Side-chain replacements in a minibinder against a YbaK domain

Our target was a bacterial YbaK/aminoacyl-tRNA synthetase-associated domain-containing protein.

Target sequence: MALYSLLDRLVIPYQRFDHPPVFTCEEASQLLPDLPAARTKNLFLRDPKSERLFLVVTPQESRVDLKALAAKLGVKRLSFGSPERLHAALGLTPGAVTLLAMVRDTEQAVELVVDEQVWQAEQVQCHPLVNTATLLIRLDDVRRLLTHLGREATVMILPVLAE

Starting binder sequence: SKFNRFFLYYKAQIDAGDDTLEYLVEDLEVGLKEMAKANGVDIKEIEDLVKELKKSKSLEQIIEKLRKFFKELADQQ

This is the structural model for those sequences.
């Protein structure tokens, strides 16, 4: 699945920023200018009992309450997906987890869950399947991309840990 | 080394979401055993690591123990 060819075909504009490899949103933030876009953290999660897989997209500053999220998703428990499962399902290496990975989920094995704050933003920062670049894309165009792929995002107010 | 990337992956996941320390160690045990089988790491090393993780009193202690473990694996490669 060629990401950039698909974006071009759908006439989805984006800005691209190249940088050294990053593994956290904080590291990426230090290497990029302040951009008018939602910054996110991404969790790759699994329910060991049902084997359901989730890609959860949350605002950078939020810490997700995984026990409460499990209840909202109707699963008994959420565990971190292993790097091996990440690669098998989405073709990603550690550090490159991104909502754009839905272009590689040809088996529709991974459920996309997006925090409402991110979903309602005008633009989002996301990795183009590698952790050496960051794209700035309009959320309206992310929704168009998902529709083209026949995929839906589960949008909710993610439960967060109280500080 | 792939082990350095594995550490950073787990750290990023822990930073983005949270469980109690007990549940976190249980989740890590499952994933670490899968990693060990896939990469030829002796399962006894995982069992020893999990015993040390269970002694942790903070997320910072868990992250540091993971860092040391994956660094040792990377150095052996």
């Amino acid at each position: 699945m060629a990401l950039y060819s698909l974006l071009d075909r759908l006439v989805i504009p984006y800005q691209r920023f190249d940088h050294p490899p990053v593994f956290t949103c904080e590291e990426a933030s230090q290497l990029l200018p302040d951009l008018p876009a939602a910054r996110t953290k991404n969790l790759f999660l699994r329910d060991p009992k049902s084997e359901r897989l989730f890609l959860v997209v949350t605002p950078q500053e939020s810490r997700v309450d995984l026990k409460a999220l499990a209840a909202k998703l109707g699963v008994k428990r959420l565990s971190f997906g292993s790097p091996e499962r990440l690669h098998a399902a989405l073709g990603l290496t550690p550090g490159a987890v991104t909502l754009l990975a839905m272009v590689r989920d040809t088996e529709q094995a991974v459920e996309l869950v997006v925090d409402e704050q991110v979903w309602q933003a005008e633009q989002v920062q996301c990795h183009p399947l590698v952790n050496t670049a960051t794209l700035l894309i309009r959320l309206d165009d992310v929704r168009r991309l998902l529709t083209h792929l026949g995929r839906e995002a589960t949008v909710m107010i993610l439960p967060v840990l109280a500080e | 080394s792939k082990f350095n990337r594995f550490f950073l992956y787990y750290k990023a996941q822990i930073d983005a979401g949270d469980d109690t320390l007990e549940y976190l160690v249980e989740d890590l045990e499952v994933g670490l055993k899968e990693m060990a089988k896939a990469n030829g790491v002796d399962i006894k090393e995982i069992e020893d690591l999990v015993k040390e993780l269970k002694k942790s009193k903070s997320l910072e202690q868990i992250i540091e123990k993971l860092r040391k473990f994956f660094k040792e694996l990377a150095d052996q490669q």

Nothing was measured in a lab: structures and outcomes alike were computed predictions.

We began with Q13→S, G17→K and L24→V in the binder, and binding was expected to decrease relative to the starting design, our initial reference. Q13, on helix 1, had hydrogen-bonded to the backbone of target F44 and rested against target L43 and F80. Binder L24 had also met F80, while G17 had only grazed the target. The variant could not be placed reliably, so shorter side chains and a bulky lysine both remained possible causes.

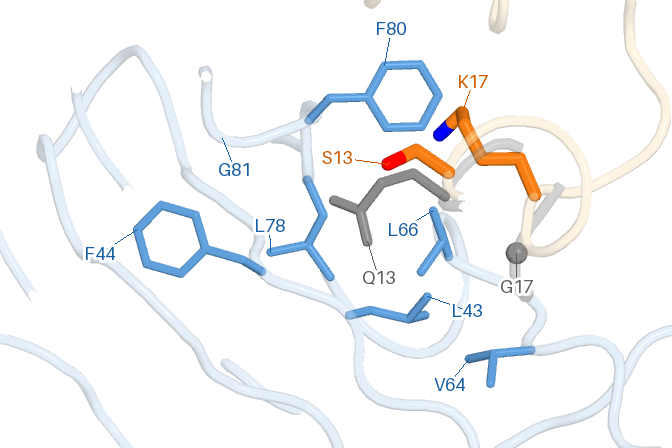
G17→K and Q13→S near target L43, F44 and F80, with old side chains in gray, new ones in orange and target residues in blue. The close-ups each come from a single predicted structure, whose polar contacts are dashed; only those that persist from model to model count as bonds in the text.

Carrying Q13→L, Y23→W and A38→K, the binder was predicted to bind far worse than the reference. Besides the glutamine, this step changed a tyrosine that had skimmed target K67 and R77 and an alanine that had sat against target E84. All the new residues were fairly large, but without a dependable complex none could be singled out.

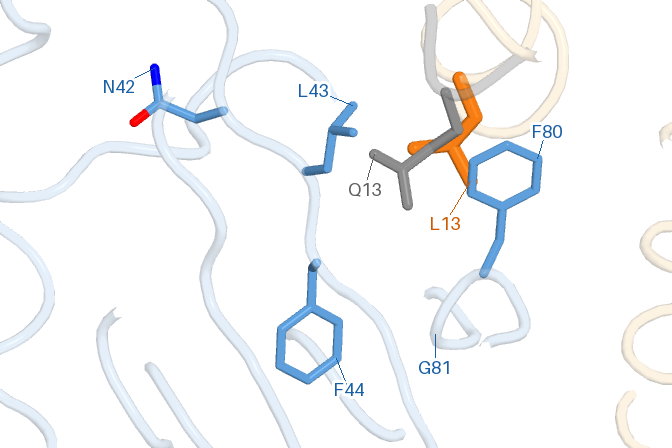
Q13→L beside target N42, L43, F44 and F80.

With Y9→A, the binder likely ranked far below the reference. This helix 1 tyrosine had lain against target P83, L86 and P94 and hydrogen-bonded to the backbone of target G81. The variant's position was uncertain, but a methyl group could hardly have supplied either the ring's broad surface or the hydroxyl's bond.

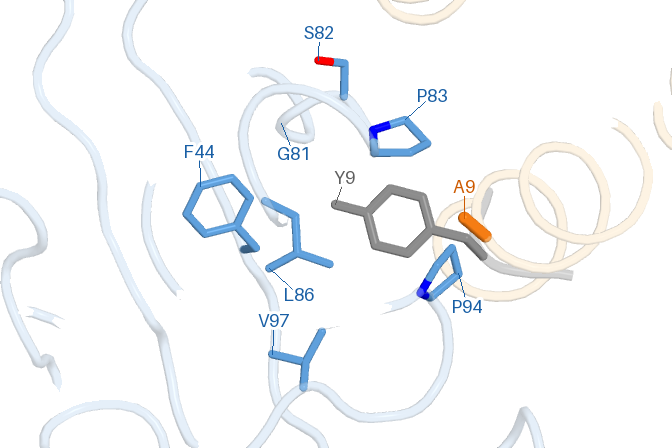
Y9→A among target G81, P83, L86 and P94.

According to the predictions, Q13→L alone appeared to compromise binding. Leucine offered nonpolar surface for target L43 and F80, but no amide to bond with the backbone of target F44. No clear binding arrangement emerged. Still, every variant lacking this glutamine had fallen behind, suggesting that its polar tip mattered even among hydrophobic neighbours.

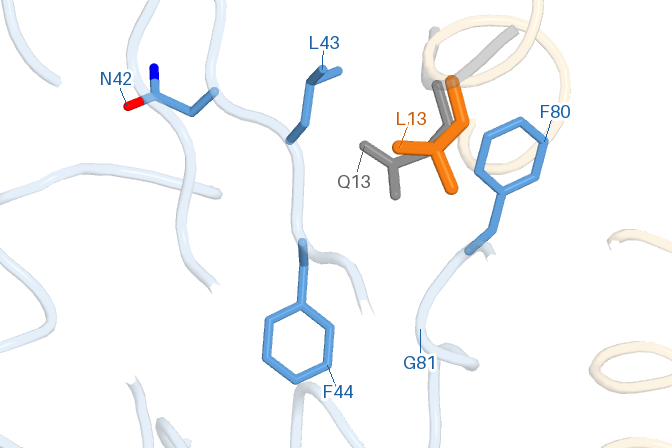
The single replacement Q13→L, with target L43, F44 and F80.

Here is what F6→R did to the binder: it sharply lowered predicted affinity. The phenylalanine, early in helix 1, had covered target P83 and P94, a familiar pairing of an aromatic ring with prolines. A long, positively charged side chain may have suited that patch poorly, although there was no trustworthy structure to show it.

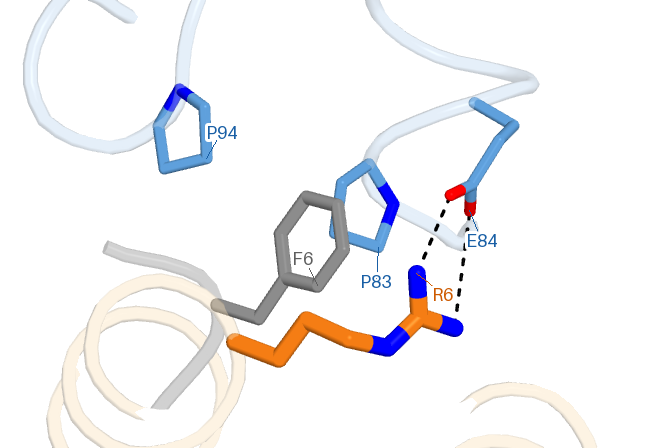
F6→R next to target P83, E84 and P94.

D19→I was worth a look, because it severely impaired modelled binding. The aspartate, in the loop between the binder's first two helices, had only brushed target K67, and the variant had no well-defined placement. The contacts did not explain the drop; perhaps a branched, hydrophobic residue disturbed the loop's shape.

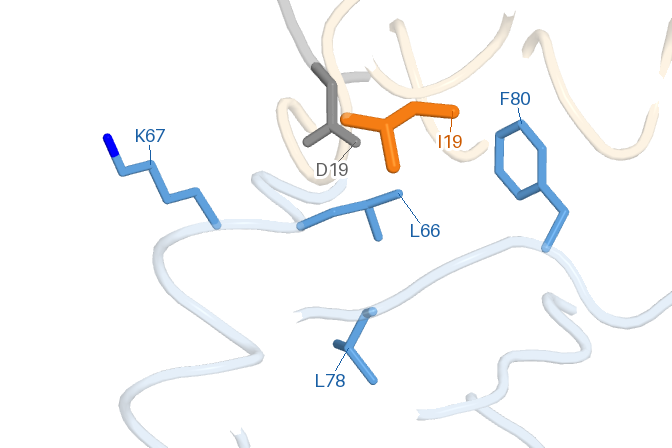
D19→I laid onto the earlier design's pose, near target L66, K67, L78 and F80.

Once R5→P, D18→P and E34→S were made together, binding was expected to decrease. Binder R5 had made glancing contact with target F23 and P94, D18 had paired its backbone with that of target V64, and E34 had formed salt bridges with target R46 and R85. Proline, lacking a backbone NH, could have upset helix or loop, and serine carried no charge. With the complex uncertain, these possibilities could not be separated.

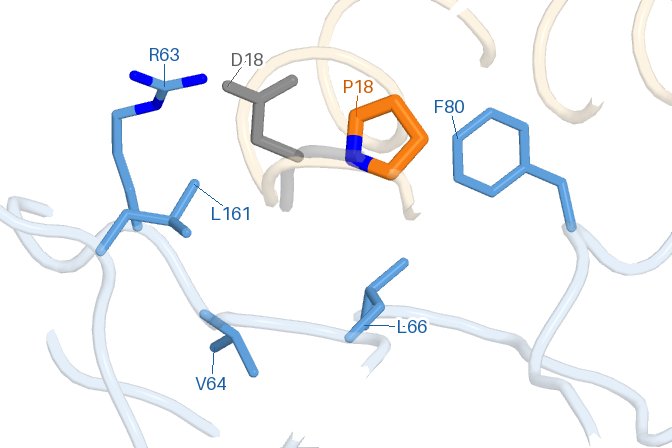
D18→P beside target R63, V64 and L66.

Carrying D27→A, the binder was predicted to bind far better than the reference. The aspartate on helix 2 had formed a salt bridge with target R77 and touched target S79. Alanine instead settled against target F80 and made a backbone-to-backbone hydrogen bond with it. Binder Y23 also gained a bond to the backbone of target L78, and binder V30 reached target P48. The smaller residue apparently let the helix sit closer, which outweighed the salt bridge. This variant became the reference.

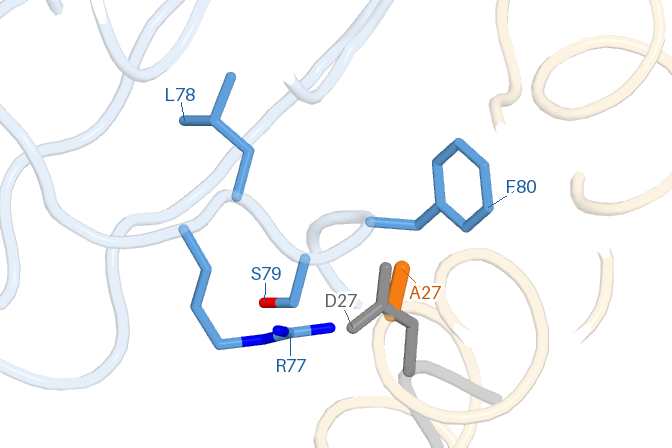
D27→A facing target R77, L78, S79 and F80.

With E26→D, the binder likely ranked alongside the new reference. The glutamate on helix 2 had leaned on target R77 and formed a salt bridge with it, whereas aspartate, one carbon shorter, held no lasting contact. That charge pair therefore seemed to contribute little. E26 stayed.

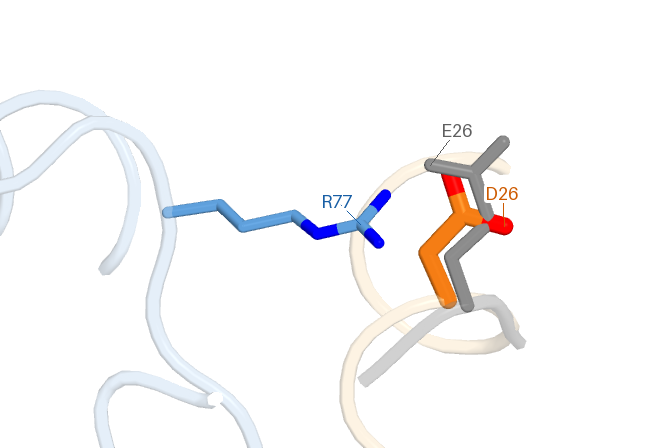
E26→D with target R77.

In the calculations, G17→A appeared to boost binding. The loop glycine had scarcely reached target L43, V64, L66 and F80. Alanine nestled against all of them, and its backbone hydrogen-bonded to target R63. Nearby, binder D18 gained contact with R63, and binder D19 with L66. The added methyl probably filled a small hydrophobic hollow, and A17 was carried forward.

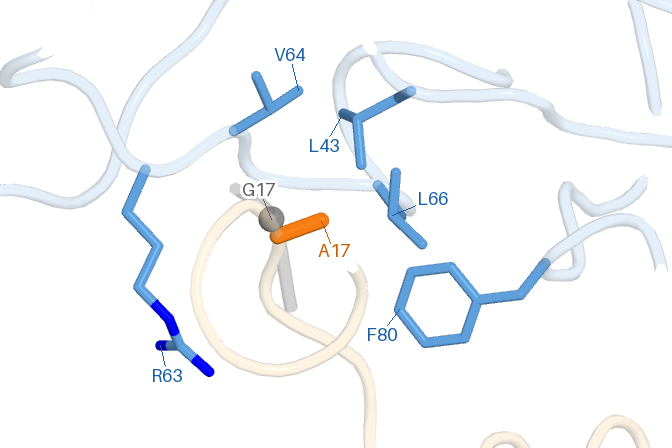
G17→A surrounded by target L43, R63, V64, L66 and F80.

Here is what E72→R did: it raised predicted affinity. Neither residue at this helix 4 position had a persistent contact with the target, and elsewhere binder D18 lost a salt bridge to target R63. The contacts offered no explanation for the gain, but R72 joined the reference.

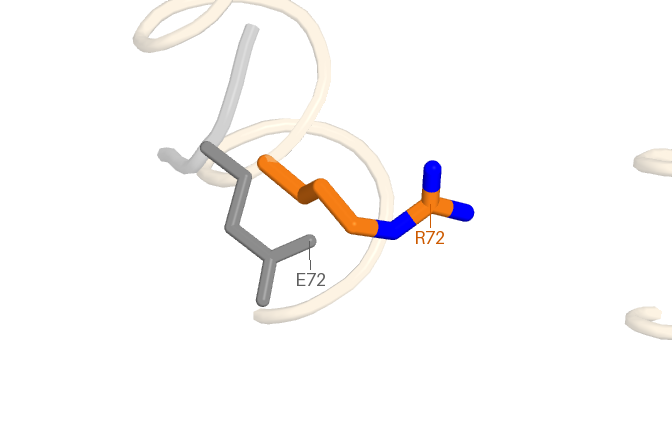
E72→R, with no target residue close enough to be drawn.

F6→D deserved a look, because it left modelled binding about where it was. Aspartate still touched target P83, but lost P94 and sat near the like charge of target E84. New contacts may have compensated: binder K2 formed a salt bridge with E84, R5 reached target P94, and V30 met target S79. So the ring seemed dispensable here, although arginine had fared badly in the starting design. The reference kept F6.

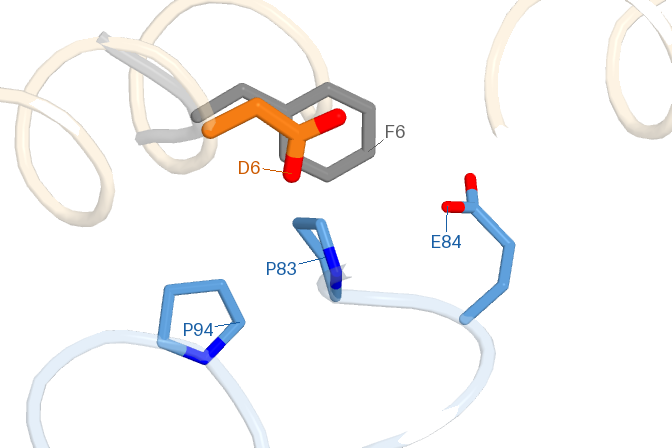
F6→D next to target P83, E84 and P94.

Once I14→L was made, binding was expected to stay level with the reference. Both isomers rested on target F80 from helix 1, and the leucine's backbone also bonded to target R63. In the binder's loop, D18 gained a backbone hydrogen bond with target L66, while D19 lost its hold on target D65 and L66. It looked like an even trade, and the variant was set aside.

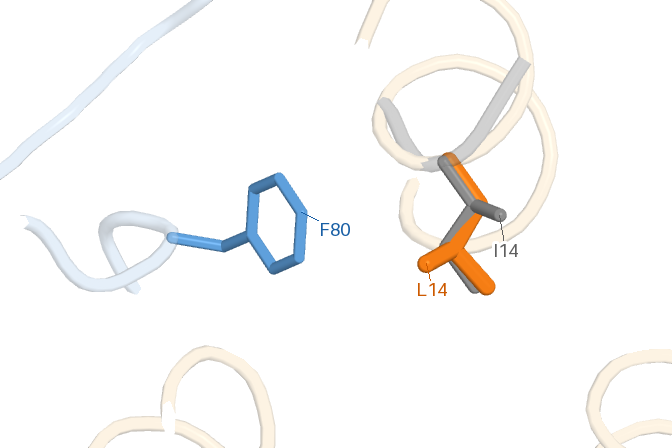
I14→L against target F80.

Carrying E34→D, the binder was predicted to bind much like the reference. The shorter acid on helix 2 kept the salt bridges to target R46 and R85, but gave up a hydrogen bond to target S82 and its packing against R85. Some packing appeared elsewhere, including binder Y10 on target F80. Retaining the charge may have been enough, and E34 remained.

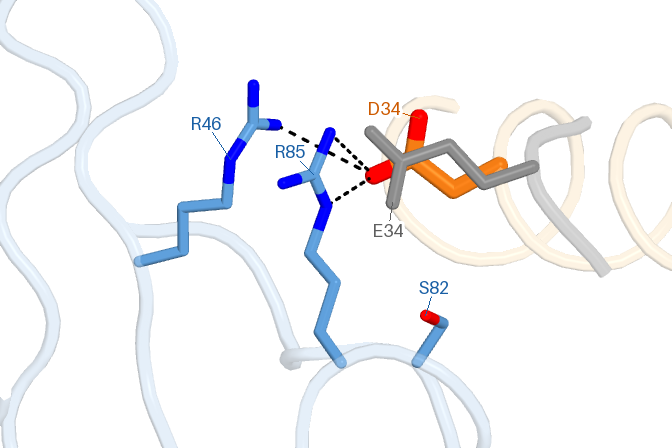
E34→D with target R46, S82 and R85.

With D18→T, Y23→A and L24→V, the binder likely ranked below the reference. Threonine preserved the backbone bond to target V64 but no longer lay against target R63 and L161. The tyrosine had spanned target L66, K67 and R77 and bonded to the backbone of L78, whereas alanine merely grazed K67. Valine hardly reached target F80, which binder A17 also left while gaining target L43. Thinner packing was a plausible cause, though no replacement could be blamed individually.

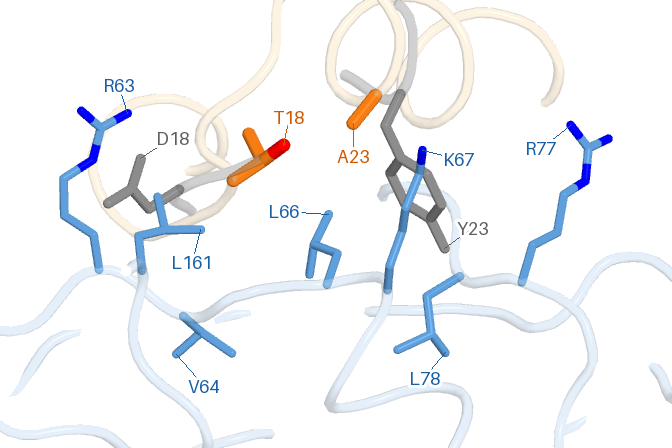
D18→T and Y23→A near target R63, V64, K67, R77 and L78.

By the predictions, A17→F appeared to compromise binding. The ring kept alanine's contacts with target L66 and F80 and added target L43, L45 and V64. Yet binder Q13 came away from L43, A16 from target K41, and Y23 lost its bond to target L78. Since alanine had outranked glycine too, the hollow seemed to suit a methyl and to take a ring only at its neighbours' expense. A17 stayed.

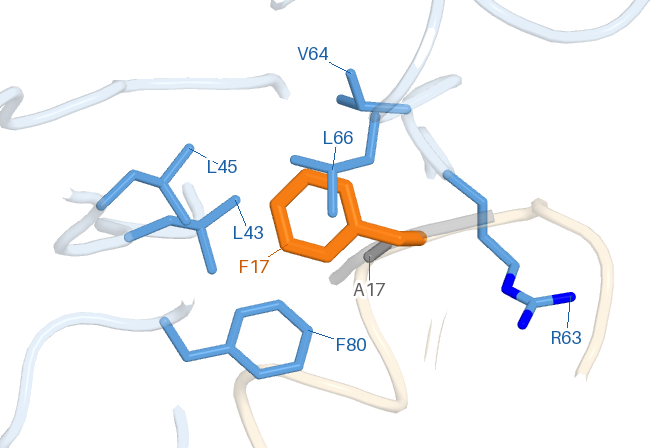
A17→F among target L43, L45, V64, L66 and F80.

Here is what A38→F did: it greatly lowered predicted affinity. Both residues touched target E84 from helix 2, and binder E34 even gained packing against target S82, so the contacts did not account for the loss. A large nonpolar ring may have been a poor neighbour for a carboxylate. The alanine was retained.

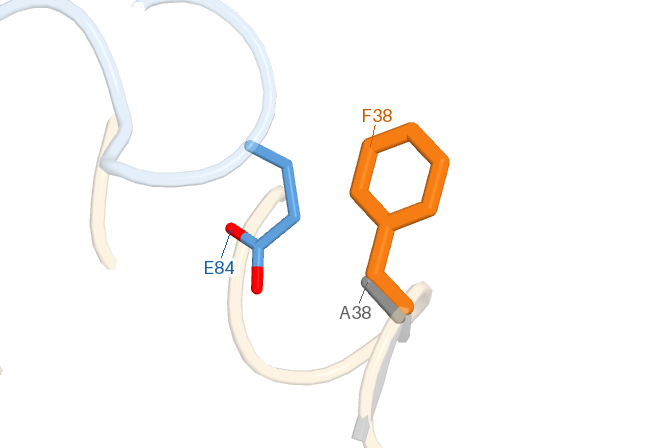
A38→F beside target E84.

R5→K was worth a look, because it hardly moved modelled binding. Arginine and lysine both lay against target F23 from helix 1, presumably because each offered a long hydrocarbon stem with a positive tip. The reference kept R5.

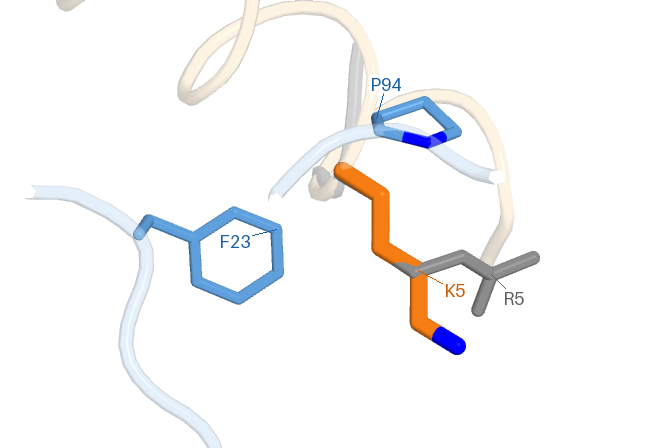
R5→K with target F23 and P94.

Once Y10→F, I14→L and D19→G were combined, binding was expected to increase relative to the reference. F10 kept the contact with target P83, and L14 the one with target F80. Glycine gave up the aspartate's packing and its bonds to the backbone of target L66 and K67, just brushing target L161, but it also removed a negative charge beside target D65. Binder D18 gained a backbone bond with L66, and A27 and V30 met target S79, while D15 lost its bond to target R63. Less repulsion and a more pliable loop would fit isoleucine's poor showing at position 19, if its branching had been the problem. However, only I14→L had been tried alone, with little effect, so the credit went to the combination, which was kept.

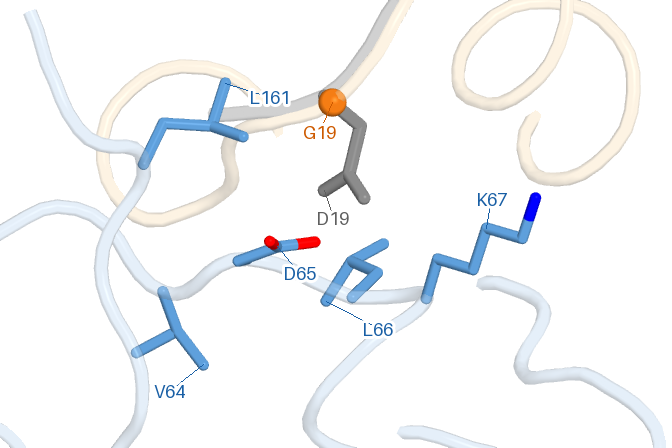
D19→G near target D65, L66, K67 and L161.

That variant was the best overall, predicted to bind far better than the start. It carried Y10→F, I14→L, G17→A, D19→G, D27→A and E72→R.

Final binder sequence: SKFNRFFLYFKAQLDAADGTLEYLVEALEVGLKEMAKANGVDIKEIEDLVKELKKSKSLEQIIEKLRKFFKRLADQQ

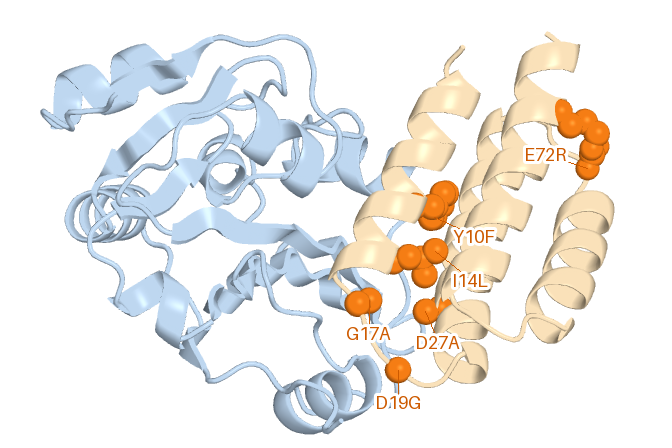
The whole final complex, with the target in pale blue, the binder in pale orange and side chains that differ from the start as orange spheres.

So what did this target want from a binder? On helix 1, the predictions favored tyrosine at 9, covering target P83, L86 and P94, and glutamine at 13, each hydrogen-bonding to the target's backbone. Around target F80 they favored alanine at binder positions 17 and 27, accompanied by larger aliphatic residues at 14, 24 and 28. The best design also kept loop backbone bonds to target V64 and L66, a tyrosine at 23 reaching target L78, and an acid at 34 facing target R46 and R85, although the need for these was never tested in isolation.

Conservative replacements were tolerated at binder positions 5, 14, 26 and 34. The predictions argued against phenylalanine at 17 or 38, arginine at 6, isoleucine at 19, and losing the side chains at 9 or 13. Above all, they favored a close fit against the target's backbone and F80, even at the price of a salt bridge.